Designing a minibinder for an Rrf2 family regulator

The surface this binder covers combines hydrophobic and charged side chains on helices with neighbouring loops, drawing on both ends of the target's chain. It belongs to an Rrf2 family transcriptional regulator from Gammaproteobacteria bacterium RBG_16_57_12.

Target sequence: MISQTGKHALHVLGYLAENPDKCISGQDIAKAIDVPANYLGKILNQLAKHGFVDSRKGWGGGFTIMESAMHRPISEVLDMIQGPTATQKKECAFGLGECNDDQPCPLHVFYKPVRALYEDMLKNVTIGQLSLKRK

Starting minibinder, 73 residues: MTREELFEVLKQLDKNSDMYDALVAMAIHEGDISFEEAVEIVAEAKGISKEEARRIVDFAYNLFGAYFKRKNQ

In silico complex, binder last:
């Protein structure tokens, strides 16, 4: 499950990825993605520590996305922020091993394909491919 | 899957799970429901404001949008 902190991290990176040459202050990032600035400080520091963004202090300082980060899958960000993005377990969860074909339910039929697509999305969508524009 | 099957599955899923949000986002991309319809469904199901529901739907919709766009290249 993607935590709220993980969602904020993806919003930060998506915004910075849309402006890859700009150094943008934490307050301007917070305003742009509509998240209170006090929640972003720790997130931005973690992103900088792990090589996703470059942090510049002082007058005109802020954050710039790292070129290398543009090619990294979003699962790496989520793993760093909240640990592995292992799916929440349901009673008919994948982890018990065998498919129960004797008593299939509508949820089981749809749940497995949806989970597979969700997991594939997290592993393959890169930071540079994010577009988290508000609708 | 039909709209009736979609709504039946949504009733059964944990409304706070990422899989609920993923199914809603996929349904928008498949054309089974509109974005605005999805916002209303999520707001009612989770007992939250339309503003909060819109943020949830928007996030999931855009993630799957990026995924599907990647596959079309």
């Amino acid at each position: 499950m993607i935590s709220q902190t993980g969602k904020h991290a993806l919003h930060v990176l998506g915004y910075l990825a849309e402006n890859p040459d700009k150094c943008i202050s934490g307050q301007d990032i917070a305003k742009a993605i509509d998240v209170p600035a006090n929640y972003l400080g720790k997130i931005l520091n973690q992103l900088a520590k792990h090589g996703f963004v470059d942090s510049r202090k002082g007058w005109g300082g802020g954050f710039t996305i790292m070129e290398s980060a543009m090619h990294r899958p979003i699962s790496e960000v989520l793993d760093m922020i909240q640990g592995p993005t292992a799916t929440q377990k349901k009673e008919c969860a994948f982890g018990l091993g065998e498919c129960n074909d004797d008593q299939p339910c509508p949820l089981h039929v749809f749940y497995k394909p949806v989970r597979a697509l969700y997991e594939d999305m997290l592993k393959n969508v890169t930071i540079g491919q994010l577009s988290l524009k508000r609708k | 899957m039909t709209r009736e099957e979609l709504f039946e599955v949504l009733k059964q899923l944990d409304k706070n799970s990422d899989m609920y949000d993923a199914l809603v986002a996929m349904a928008i991309h498949e054309g089974d429901i509109s974005f605005e319809e999805a916002v209303e469904i999520v707001a009612e199901a989770k007992g939250i404001s339309k503003e909060e529901a819109r943020r949830i739907v928007d996030f999931a919709y855009n993630l799957f949008g990026a995924y599907f766009k990647r596959k079309n290249q």

All structures and binding outcomes here come from computation, not from measurement. Each variant mutates the incumbent, meaning the best binder so far, which at first is the starting design.

Problem: Binder R55 forms a salt bridge with target D34, binder F64 rests on target L117, Y118 and M121, and binder A66 meets target V125 and Q129. What do R55N, F64W and A66G, all in helix 4, do together?

Solution: Predicted binding is far weaker, so the starting design stays. Tryptophan keeps the same neighbours, but the salt bridge disappears and glycine only grazes target Q129. The lost charge pair and glycine's tendency to loosen helices may both contribute.

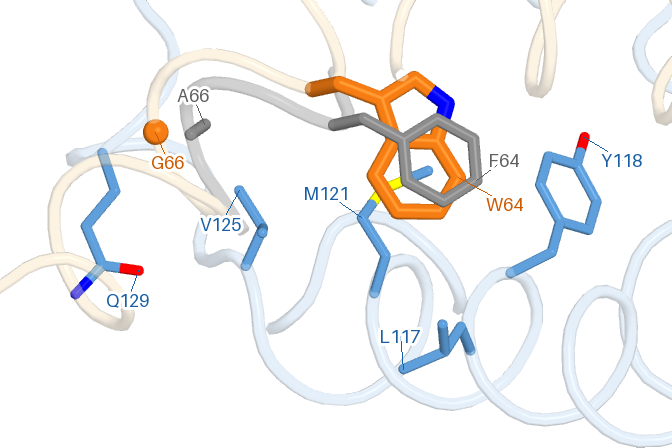
F64W and A66G beside target L117, Y118, M121 and Q129, with old side chains gray, new ones orange and target residues blue. Dashes in these pictures mark polar contacts in a single prediction; the text counts only contacts that most of the models share.

Problem: Binder loop residue L13 touches target Y111, while binder F35 in helix 3 has no steady partner. Binder R70 in helix 4 contacts target Q129 and hydrogen-bonds to the backbone of target N124. How do L13M, F35Y and R70A fare?

Solution: This variant is expected to be a stronger binder and becomes the incumbent. Methionine lies against target F94, tyrosine stays off the interface, and alanine gives up the hydrogen bond. Binder D14 gains a backbone hydrogen bond with target A93, and binder L63 reaches target L132. A better-seated loop is plausible, though no single mutation can be credited.

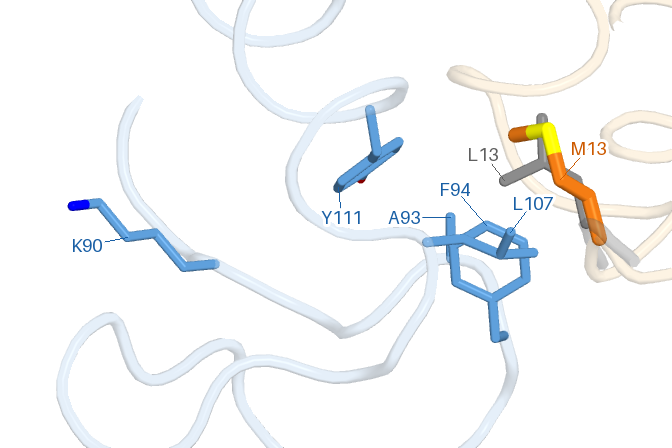
L13M near target A93, F94, L107 and Y111.

Problem: In helix 2, binder D18 touches target M1 and hydrogen-bonds to target Y118 and the I2 backbone, while binder A22 grazes target V114 and Y118. In helix 4, binder N62 hydrogen-bonds to the target L132 backbone. What follows from D18W, A22L and N62W?

Solution: Predicted binding is much weaker, and the variant is dropped. All three larger side chains find hydrophobic partners, but both hydrogen bonds from binder position 18 vanish, and binder F59 loses target I2 and L10. Added bulk apparently fails to replace these interactions.

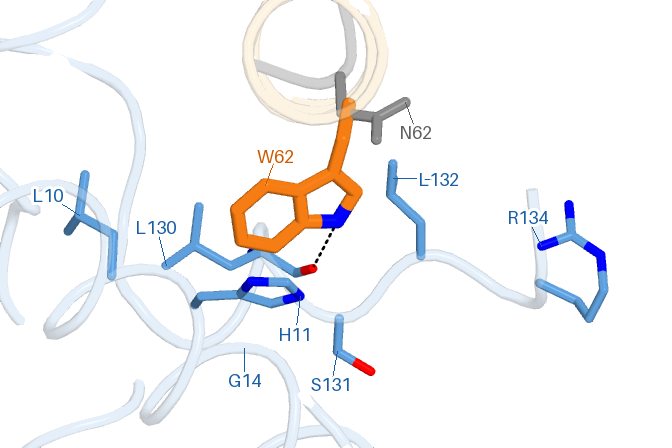
N62W among target L10, H11, G14, L130 and L132.

Problem: Binder Y67 in helix 4 lies across target L117, D120, M121 and V125, hydrogen-bonding to that aspartate. What does Y67E do?

Solution: The result is a far weaker predicted binder. Glutamate loses the hydrogen bond and the contact with target M121, and brings negative charge close to target D120. Repulsion probably compounds the loss of the ring.

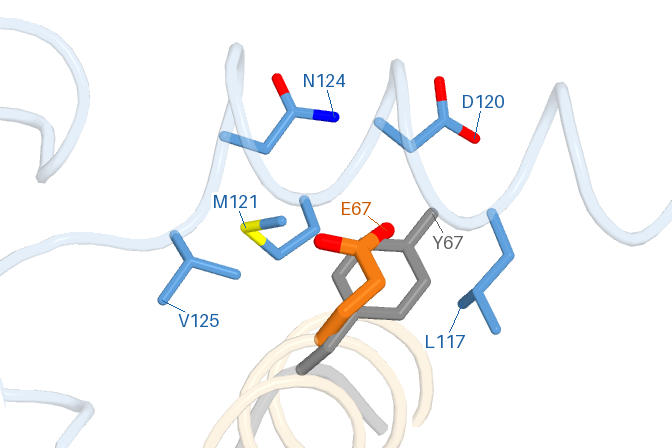
Y67E beside target L117, D120, M121 and V125.

Problem: Binder A22 makes only faint contact with target V114 and Y118. How does A22L perform alone?

Solution: Predicted binding is weaker, so alanine stays. Leucine reaches target L117, Y118 and M121, but binder F64 loses the latter two. The larger side chain seems to compete for surface that its neighbour already covers.

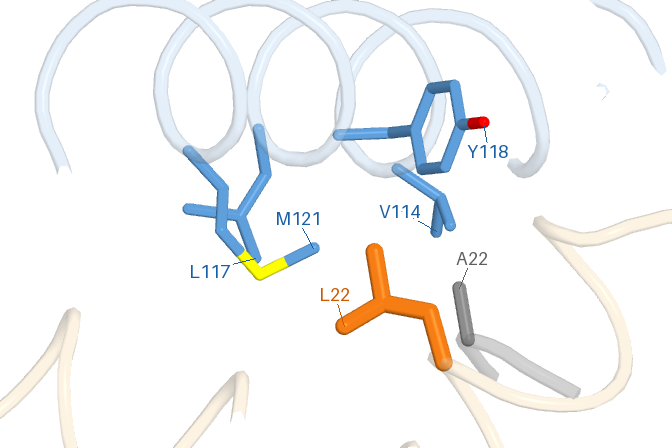
A22L near target V114, L117, Y118 and M121.

Problem: Along helix 4, binder N62 hydrogen-bonds to the target L132 backbone, binder L63 nestles against target M121 and L132, and binder A66 skims target V125, Q129 and S131. What about N62D, L63F and A66V?

Solution: This combination is expected to be a much weaker binder. It has no reliable modelled placement on the target, so contacts cannot separate the effects of added charge and bulk.

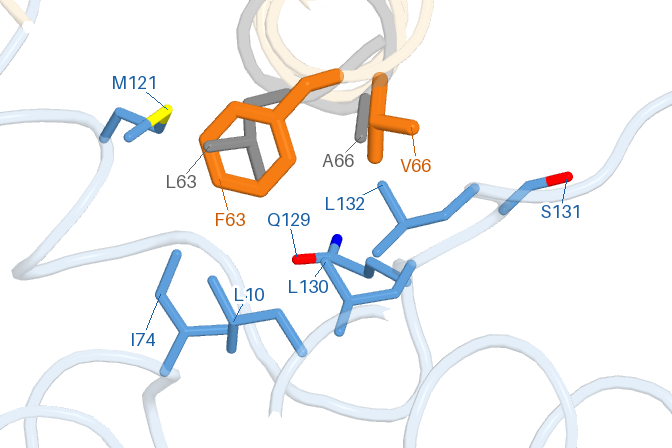
L63F and A66V with target M121, Q129, S131 and L132.

Problem: Binder D18 hydrogen-bonds to target I2 and Y118. In helix 4, binder F59 touches target I2, K7, L10, H11 and L132, and binder F64 covers target L117, Y118 and M121. How do D18F, F59L and F64L compare?

Solution: Binding is predicted to be far weaker, with no dependable bound arrangement. Removing a polar anchor while shrinking two aromatic residues could explain this, but their separate costs are unknown.

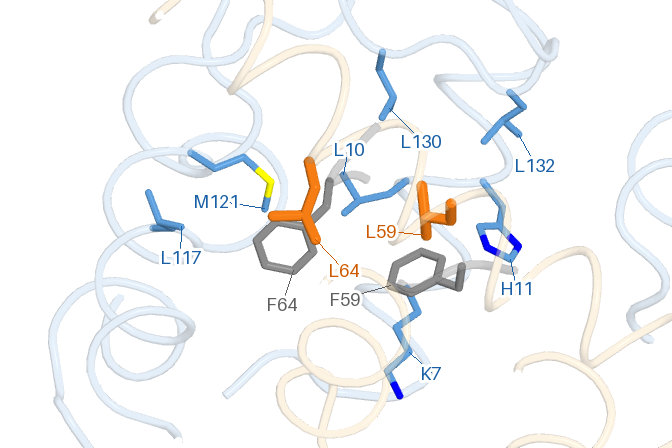
F59L and F64L with target K7, L10, H11, L117 and M121.

Problem: Binder A66 lightly brushes target V125, Q129 and S131. What does A66T change?

Solution: Predicted binding is weaker, although threonine now sits against target Q129. The contacts do not explain this; one possibility is that a beta-branched side chain suits the helix less well than alanine.

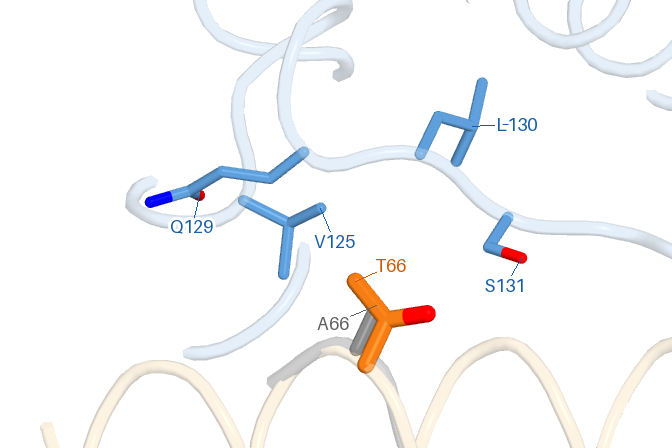
A66T beside target V125, Q129, L130 and S131.

Problem: Binder N62 touches target L132 and hydrogen-bonds to its backbone. What happens with N62W alone?

Solution: Predicted binding is about the same, and the incumbent stays. Tryptophan reaches target L10, H11, G14, L130 and R134, hydrogen-bonding to the target L130 backbone. Meanwhile binder L63 loses target L132 and binder F64 loses target L117, so gains and losses may cancel.

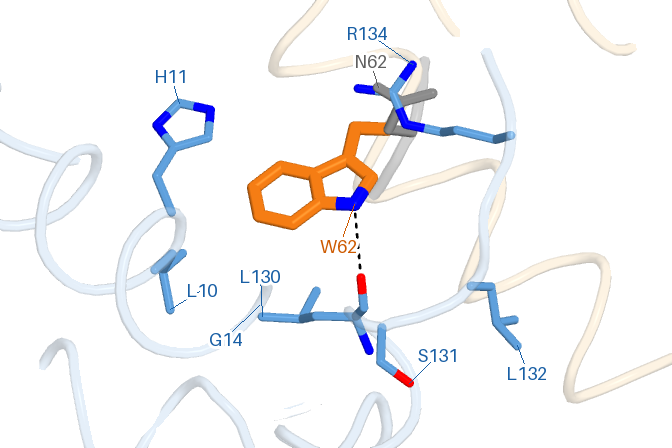
N62W among target L10, H11, G14, L130 and R134.

Problem: Binder A22 sits just within reach of target V114 and Y118. How does A22R fare?

Solution: A far weaker binder is expected, and its position on the target is uncertain. Together with the leucine result, this suggests limited room here, with burial of a charge possibly adding to the cost.

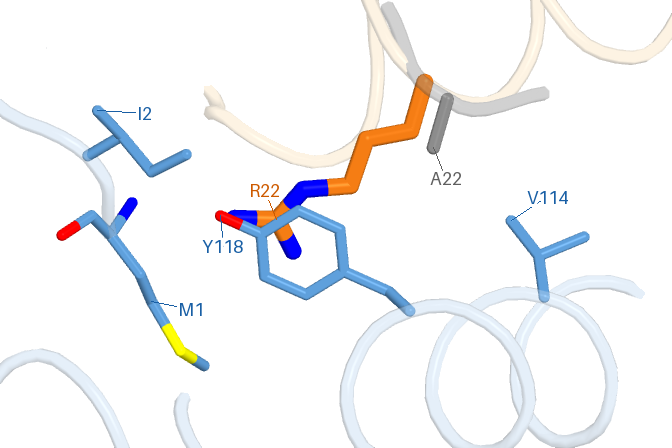
A22R near target M1, I2, V114 and Y118.

Problem: Binder loop residue S17 grazes target A93, binder D18 hydrogen-bonds to target I2 and Y118, and binder Y61 in helix 4 has no lasting target contact. What do S17R, D18M and Y61E produce?

Solution: Predicted binding is much weaker, and no trustworthy complex emerges. Methionine cannot reproduce aspartate's hydrogen bonds, though either new charge could also be responsible.

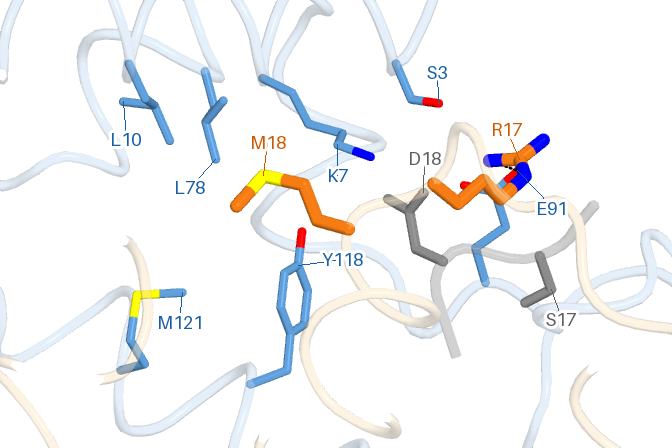
D18M and S17R with target S3, K7, E91 and Y118.

Problem: Binder D18 rests against target M1 while hydrogen-bonding to target Y118 and the I2 backbone. What is the effect of D18H?

Solution: The variant is expected to be a weaker binder. Histidine keeps contact with target M1 but makes neither hydrogen bond. This single mutation suggests that the site depends on aspartate's short, hydrogen-bond-accepting side chain, and that polarity alone is insufficient.

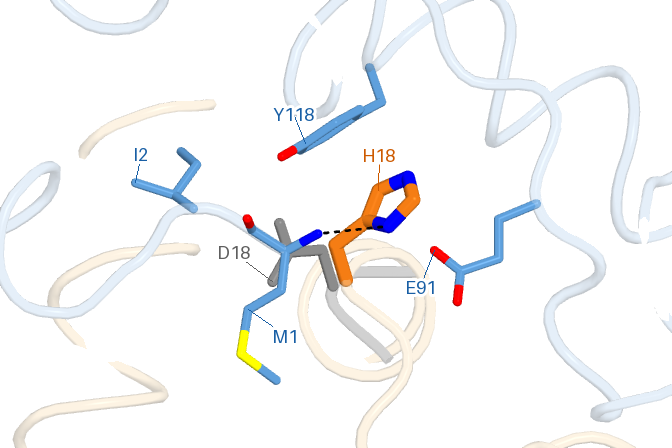
D18H beside target M1, I2, E91 and Y118.

Problem: Binder L63 sits against target M121 and L132. How does L63F fare alone?

Solution: Predicted binding is far weaker, and the binder cannot be placed with confidence. Both variants carrying this mutation behave this way, suggesting that the ring does not fit the space leucine fills.

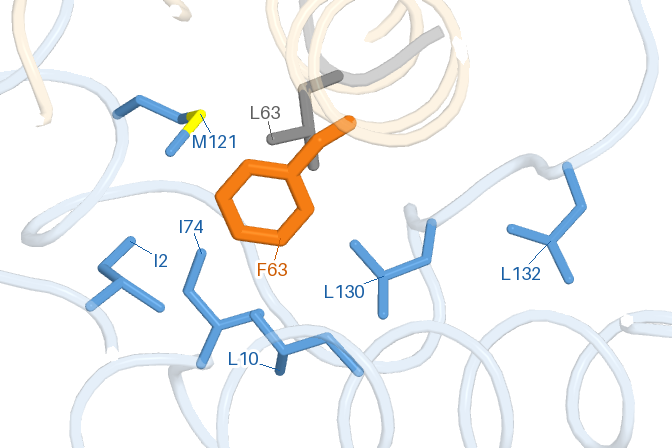
L63F near target L10, I74, M121 and L132.

Problem: Binder M26 in helix 2 leans on target L117. What does M26I do?

Solution: Predicted binding is stronger, making this variant the incumbent. Isoleucine touches the same target leucine, so the contacts offer no clear explanation. Its less flexible side chain may give up less freedom on binding.

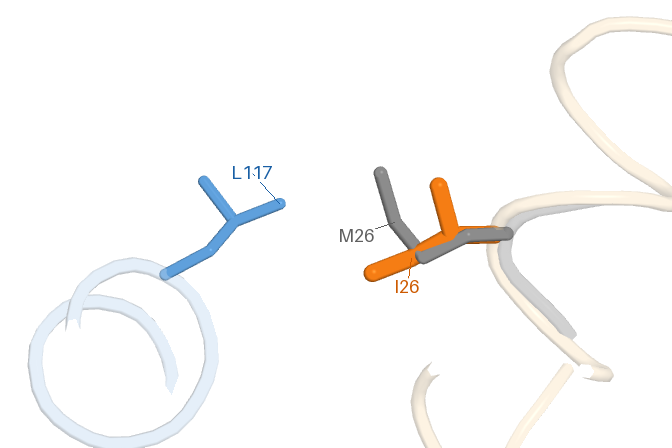
M26I beside target L117.

Problem: In helix 4, binder D58 touches target K135, binder F64 covers target L117, Y118 and M121, and binder F68 also meets target L117. What follows from D58A, F64M and F68K?

Solution: This variant is expected to be a much weaker binder. Methionine retains only target L117, while alanine and lysine have no lasting partners. Uncovering the hydrophobic patch is a likely cause, though the mutations' effects cannot be separated.

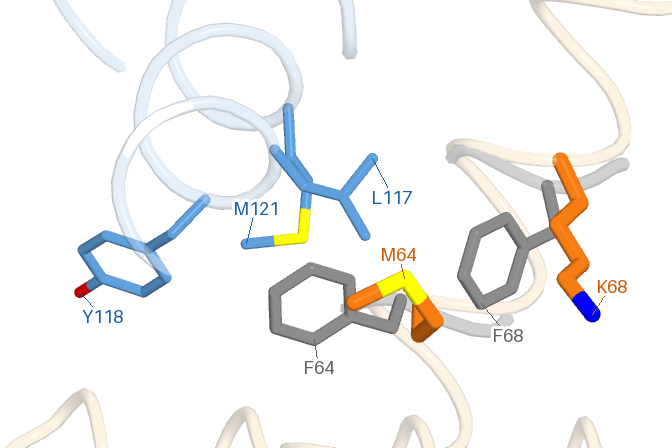
F64M and F68K near target L117, Y118 and M121.

Problem: In the incumbent carrying M26I, binder N62 touches target S131 and L132 and hydrogen-bonds to the target K133 backbone. What does N62W do here?

Solution: Predicted binding is essentially unchanged, so asparagine stays. Tryptophan again meets target L10, H11, G14 and L130, hydrogen-bonding to the last one's backbone. It seems to trade one set of contacts for another of similar worth.

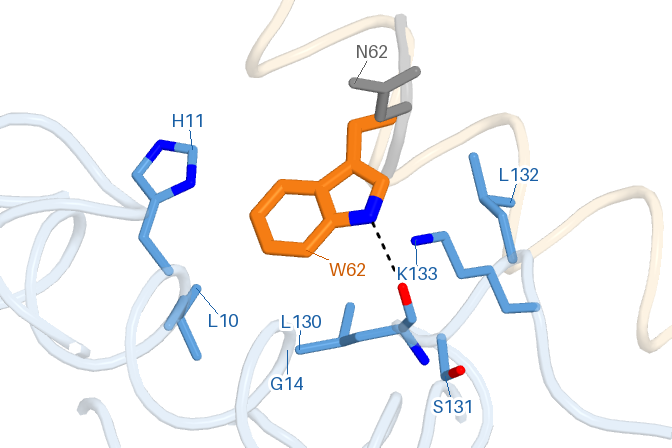
N62W among target L10, H11, G14, L130 and K133.

The best design carries L13M, M26I, F35Y and R70A, and is expected to be a far stronger binder than the starting design.

Final sequence: MTREELFEVLKQMDKNSDMYDALVAIAIHEGDISYEEAVEIVAEAKGISKEEARRIVDFAYNLFGAYFKAKNQ

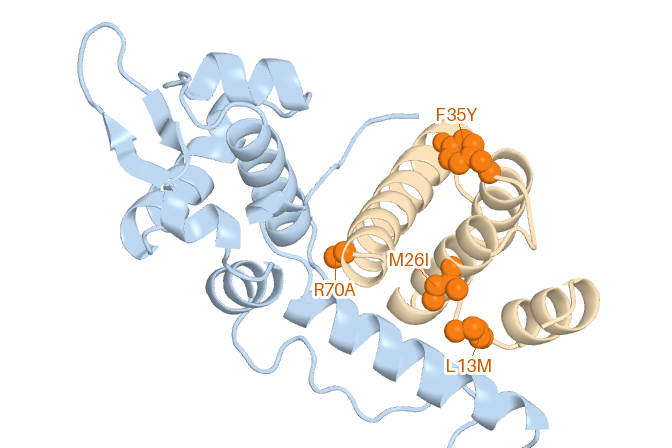
The whole final complex, with the target pale blue, the binder pale orange and side chains that differ from the start as orange spheres.

For this target, the predictions favor covering its L117, Y118 and M121 patch with aromatic binder residues F64, Y67 and F68, supported by aliphatic I26 and L63. Binder F59 spans target I2, K7, L10, H11 and L132, while binder M13 meets target F94, though neither contribution is isolated. Among polar contacts, they favor keeping binder D18 hydrogen-bonded to target I2 and Y118, binder Y67 hydrogen-bonded to target D120, and probably binder R55 paired with target D34. Binder position 62 accepts asparagine or tryptophan, both of which hydrogen-bond to the target's backbone, and positions 22 and 66 fare best as alanine. The predictions disfavor extra bulk at binder position 22, phenylalanine at 63, removal of the interface rings, and negative charge beside target D120.